A loop tyrosine, lying beside a proline and a lysine-bearing helix, marks the binding site on the target, a type II toxin-antitoxin system RelE/ParE family toxin from Ruminococcus flavefaciens. All structures and binding outcomes here are computed rather than measured.

Target: MDIIYRSKNVEKQCRDLKKAQKDFASFGEKIIAKINLIESMNSFSDIMNYSPFHCHKLSGKLKDYWSIYVNGRKCSLRMIIAPVDDNGQIVASDYDFANTCKLLNIVLIEEVSNHYE

Starting 85-residue minibinder: QKKKKESIKELLRRRSRSSRRRRRRRRRQYREQFEYLQKQYKQLLKAAEKGKLSEDEVEELYELLHELMVAAQQLAEEEEEEEEQ

The two are predicted to dock like this:
Amino acid sequence: MDIIYRSKNVEKQCRDLKKAQKDFASFGEKIIAKINLIESMNSFSDIMNYSPFHCHKLSGKLKDYWSIYVNGRKCSLRMIIAPVDDNGQIVASDYDFANTCKLLNIVLIEEVSNHYE
Amino acid sequence: QKKKKESIKELLRRRSRSSRRRRRRRRRQYREQFEYLQKQYKQLLKAAEKGKLSEDEVEELYELLHELMVAAQQLAEEEEEEEEQ
């Protein structure tokens, strides 16, 4: 998949091991491994169906965003992501999204964080 | 609090120009990733030999295997590119 990052800070957190370790300590290497795995996938459908990611839809301010685990259930770190089309639009989740997501090959990484309140 | 966000269209334009060449030259980071993942995988395999893994540990092992395969593919691609020079 193609990955785009909301900011240079987020890009460095996901691609530069020293920066990832500075911001997330021992979890920095897991972030890098997670990004490499996403890059190897073909579509947003693959992210949704990969059970270790525990991908789930968010609501409220983060409508049309999704959350995946960085390091399993016991770790509070999440990657906040969104599927993007070729026109640069975040694709909303409707009742046909299960088919639409098979065609979406761009993912935005909005942030990597411990979930805030 | 948060800085002004770039438009997604601008992010799309930049990704295609810079990332292709830089990804080919990240061999040291790929090797560090492979060594890290291999160590984690070996630790879980040792735990499996001494007892049964929990459901969370089985899930972790499953993910580690895929992460290892990806890291190994990246290292193999880097070696092929170096030999062509």

All mutations are in the binder, and each trial is compared with the reference, the best design so far.

## Trial 1

E to D at position 63 with H to K at position 66 greatly reduces predicted binding. In the reference, both helix 2 residues rest against target Y50; H66 also hydrogen-bonds to it, and E63 forms a salt bridge with target K34. The variant cannot be placed reliably, leaving the cause unclear.

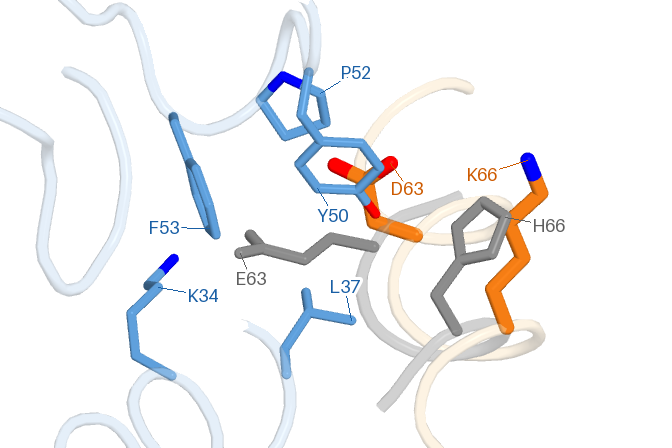
Mutations at 63 and 66 overlaid on the reference pose, with old side chains gray, new ones orange and target residues, including K34 and Y50, blue. Only one of the repeated predictions is pictured each time, with dashes for its possible hydrogen bonds; the text counts only contacts that most of the models share.

## Trial 2

K to R at position 9, Y to K at 36, Y to F at 62 and E to K at 63 give a far poorer predicted binder with no dependable pose. Reversing the charge at 63 may turn attraction to target K34 into repulsion.

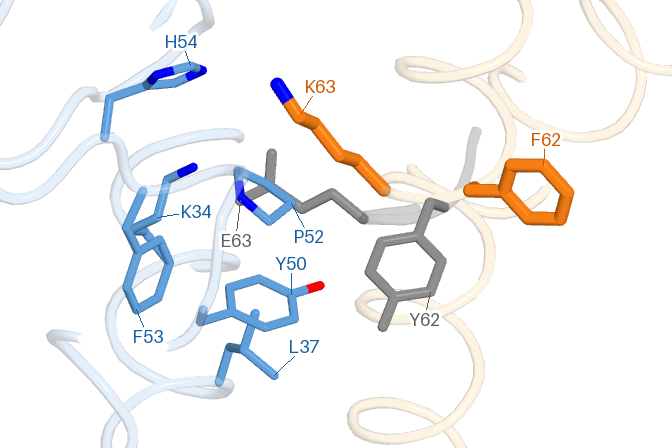
Mutations at 62 and 63 on the reference pose, with target K34, Y50 and P52.

## Trial 3

With I to R at position 8, L to K at 11, L to I at 12 and Y to M at 30, predicted binding is improved, and all four mutations carry forward. Positions 8, 11 and 12 give up packing against a largely hydrophobic patch including target I4 and V84; position 30 has no stable contact before or after.

The pose shifts: binder K5 leaves target R6 and E110, while binder Q29 and E32 settle against target L17, Q29 hydrogen-bonding to its backbone. These gains may outweigh the lost packing, but no single mutation can be credited.

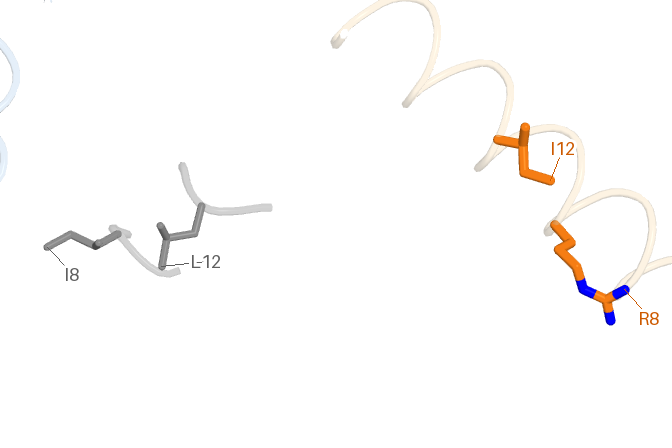
Mutations at 8 and 12, with the old binder overlaid on the new pose.

## Trial 4

E to K at position 32 with E to P at 59 has a strongly negative predicted effect. Position 32 still touches target L17, but 59 loses its packing and hydrogen bond with target H54, and binder Q74 loses its bond to target N36. Proline may also distort helix 2.

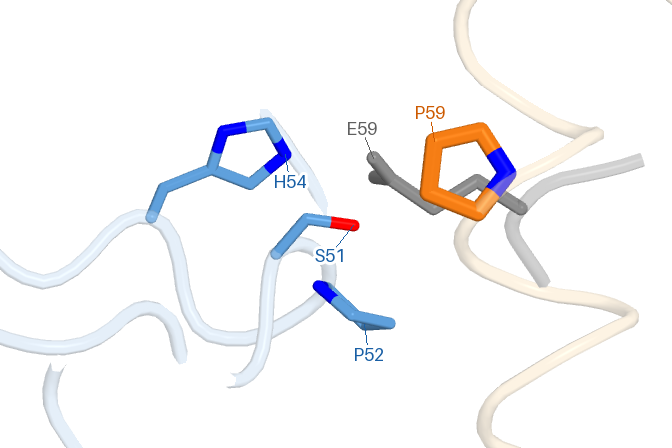
E to P at position 59, with target S51, P52 and H54.

## Trial 5

R to E at position 25, Y to H at 62, L to F at 64 and E to F at 67 sharply reduce predicted binding. No reliable pose emerges. Removing the charges that paired binder R25 with target D16 and binder E67 with target K30 plausibly contributes.

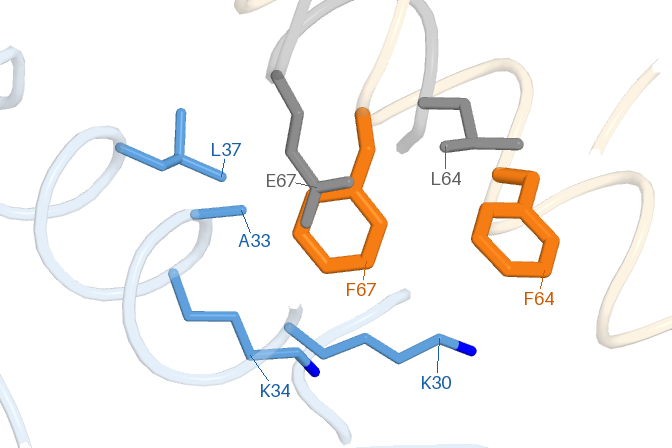
Mutations at 64 and 67, with target K30, A33 and K34.

## Trial 6

Y to H at position 36, L to T at 37, E to K at 63 and E to N at 67 are expected to make a much weaker binder. Its placement is uncertain, perhaps because it lacks the two carboxylates that engaged target K30 and K34.

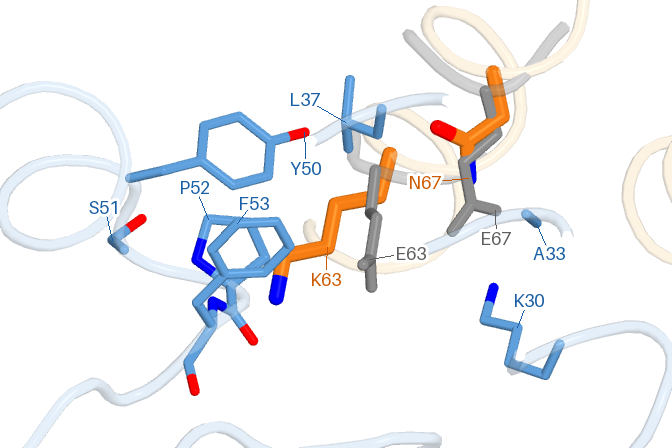
Mutations at 63 and 67 on the reference pose, with target K30, A33 and Y50.

## Trial 7

Y to E at position 36 with E to Q at 57 yields a far poorer predicted binder. Position 36 still lies against target E29, but now sets one negative charge beside another. That repulsion is a likely cause, as 57 makes no lasting contact.

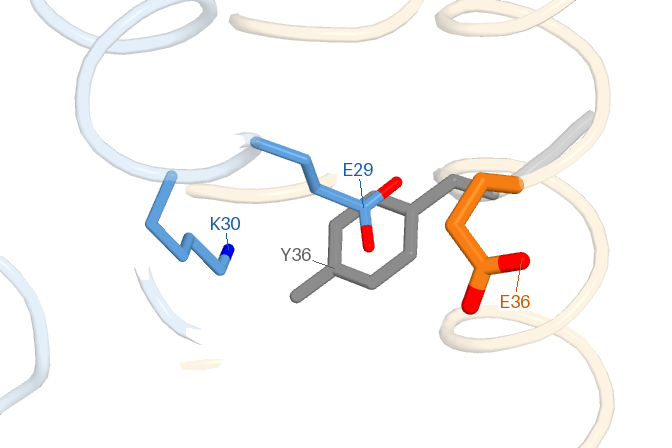
Y to E at position 36, with target E29 and K30.

## Trial 8

After L to M at position 37 and E to N at 57, predicted binding is greatly reduced. Either side chain at 37 only grazes target A33, and 57 remains without a stable partner. The contacts do not explain this loss.

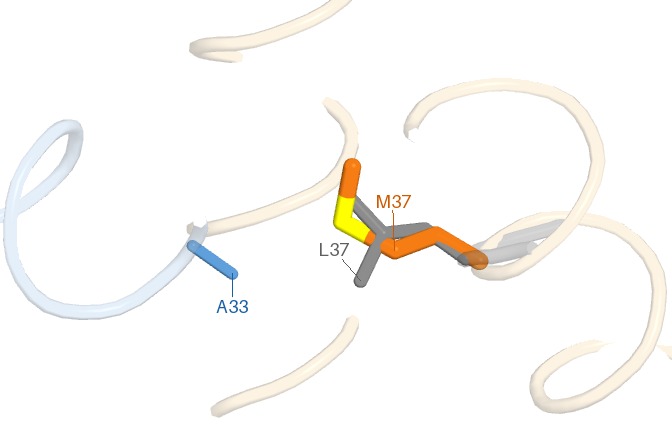
L to M at position 37, with target A33.

## Trial 9

For Q to R at position 29 with E to R at 57, the predicted effect is strongly negative. Binder Q29 hydrogen-bonds to the backbone of target R15 and L17, where the longer, charged arginine may fit poorly. The variant's pose is unresolved.

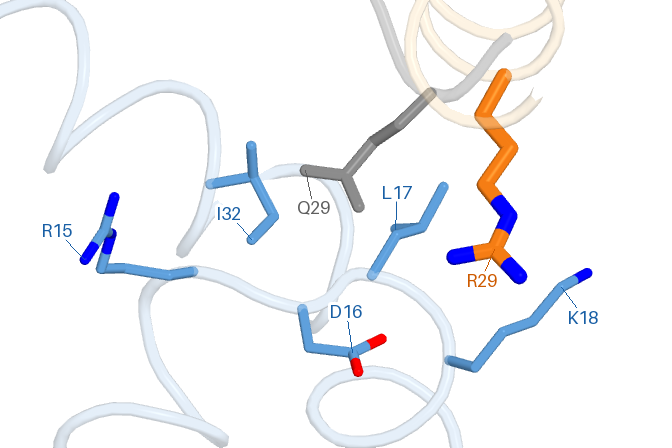
Q to R at position 29 on the reference pose, with target R15, D16 and L17.

## Trial 10

E to H at position 59 with E to Q at 60 gives a much poorer predicted binder, lacking a credible pose. Binder E60 has no regular target partner, so disturbing the hydrogen bond from E59 to target H54 is the likelier explanation.

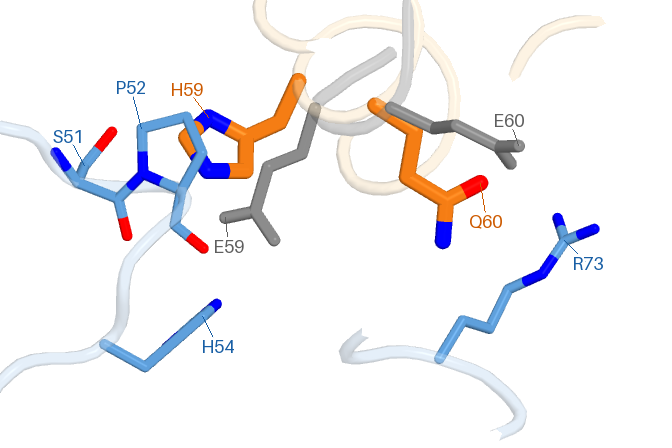
Mutations at 59 and 60 on the reference pose, with target P52, H54 and R73.

## Trial 11

With R to Y at position 25, Q to R at 29, Q to T at 33 and E to D at 63, predicted binding falls steeply. The new contacts are uncertain, but helix 1 may suffer from losing its salt bridge to target D16 and both glutamines that bond to the target backbone.

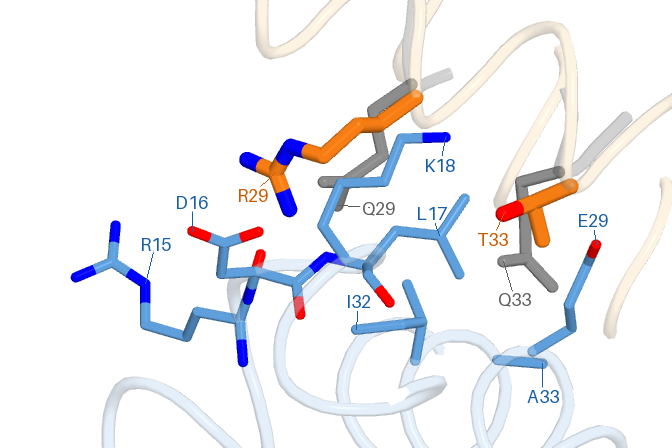
Mutations at 29 and 33 on the reference pose, with target R15, L17 and E29.

## Trial 12

E to L at position 59, E to M at 60, Y to L at 62 and E to K at 63 are expected to give a far weaker binder. No trustworthy pose results, possibly because three side chains covering target Y50, P52 and H54 change together, including the acid paired with target K34.

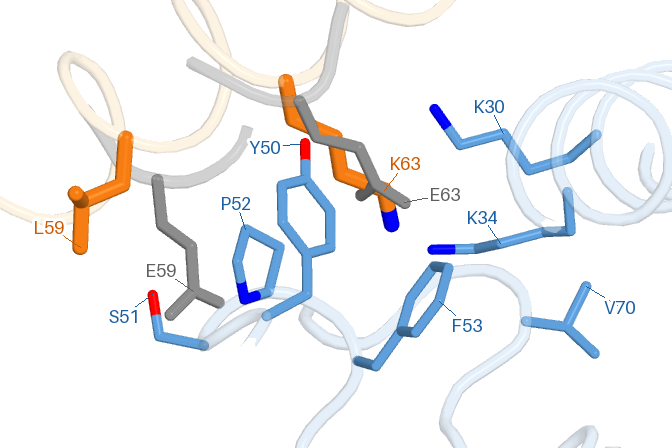
Mutations at 59 and 63 on the reference pose, with target K34, Y50 and P52.

## Trial 13

R to E at position 25, E to L at 57, E to P at 59 and Q to G at 74 greatly reduce predicted binding and leave the pose undetermined. The side chains bonding to target D16, H54 and N36 are replaced, and proline and glycine may destabilize helix 2.

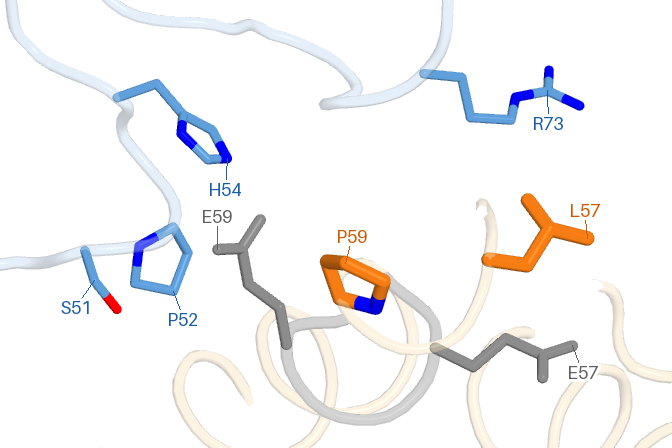
Mutations at 57 and 59, with target P52, H54 and R73.

## Trial 14

E to D at position 63 with Q to K at 74 gives a better predicted binder, which becomes the reference. The shorter D63 keeps its contacts with target K34, Y50 and P52, adding a salt bridge to K30 and a hydrogen bond to Y50, while binder H66 loses its own bond to Y50. Binder E67 now reaches target K34 as well.

Position 74 trades a hydrogen bond with target N36 for packing there and a salt bridge to target E39. Better charge pairing probably explains the gain. Aspartate at 63 also appears in the losses of trials 1 and 11, and neither mutation is tested alone.

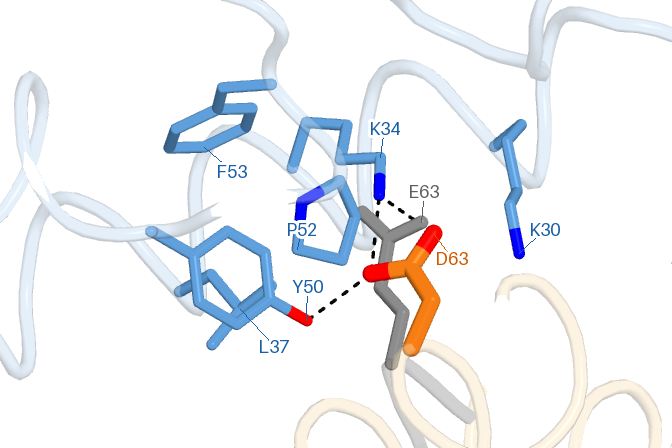
E to D at position 63, with target K30, K34, Y50 and P52.

## Trial 15

R to F at position 25, Q to E at 29, Q to T at 33 and Y to F at 36 leave predicted binding essentially unchanged, so the reference stays. Position 25 has no stable contact in either design. Binder E29 keeps the backbone bond to target L17, but loses that to R15 and sits near acidic D16. Binder T33 packs against target E29 instead of bonding to it, and binder F36 adds packing with target K30, which may compensate.

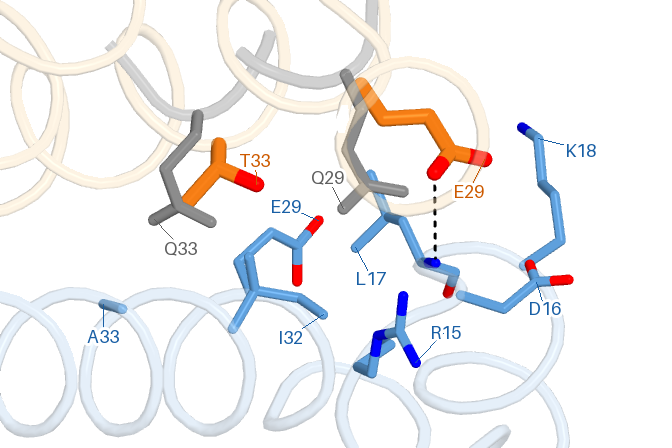
Mutations at 29 and 33, with target D16, L17, E29 and I32.

## Trial 16

Q to T at position 33 with E to A at 83 has a strongly negative predicted effect. The pose shifts: position 33 hydrogen-bonds to target N36 instead of the E29 backbone, and binder Q29 lets go of target R15 and L17. Position 83 makes no stable contact, so threonine is the likelier cause, although trial 15 suggests its effect depends on its neighbours.

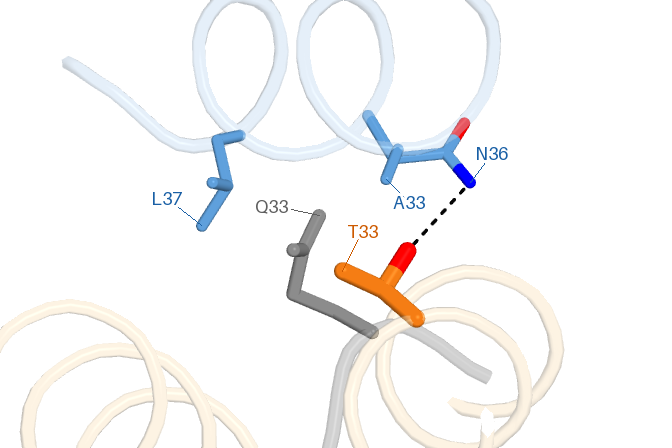
Q to T at position 33, with the old binder on the new pose beside target A33, N36 and L37.

## Final design

The best design combines the mutations of trials 3 and 14 and is a far better predicted binder than the start.

Final sequence: QKKKKESRKEKIRRRSRSSRRRRRRRRRQMREQFEYLQKQYKQLLKAAEKGKLSEDEVEELYDLLHELMVAAQKLAEEEEEEEEQ

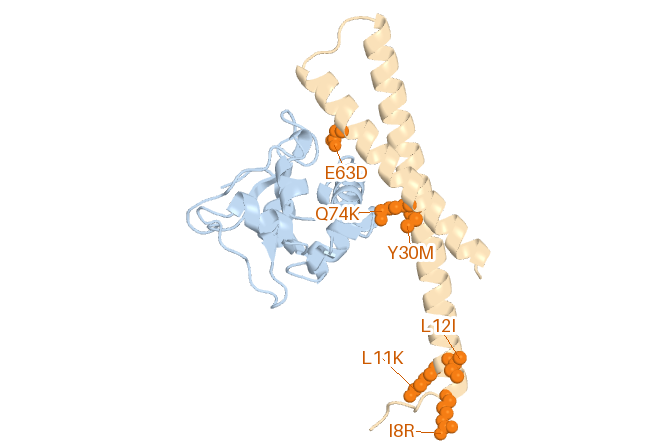
The final complex, with the target pale blue, the binder pale orange and mutated side chains as orange spheres.

The predictions favor a helix 2 that complements the target's charges: acids at 63 and 67 for target K30 and K34, aspartate at 56 for R73, and lysine at 74 for E39. Binder E59 supplies a hydrogen bond to target H54, the rings of binder Y62 and H66 cover target Y50, and the small hydrophobic V70 meets target N36, L37 and S40.

On helix 1, they favor glutamines at 29 and 33 that bond to the target backbone and an aromatic ring at 36, while the N-terminal hydrophobic contacts appear dispensable. Although the evidence comes from combined mutations, they disfavor lysine at 63, arginine at 29, a charge at 36, and loss of the acid at 59 or 67.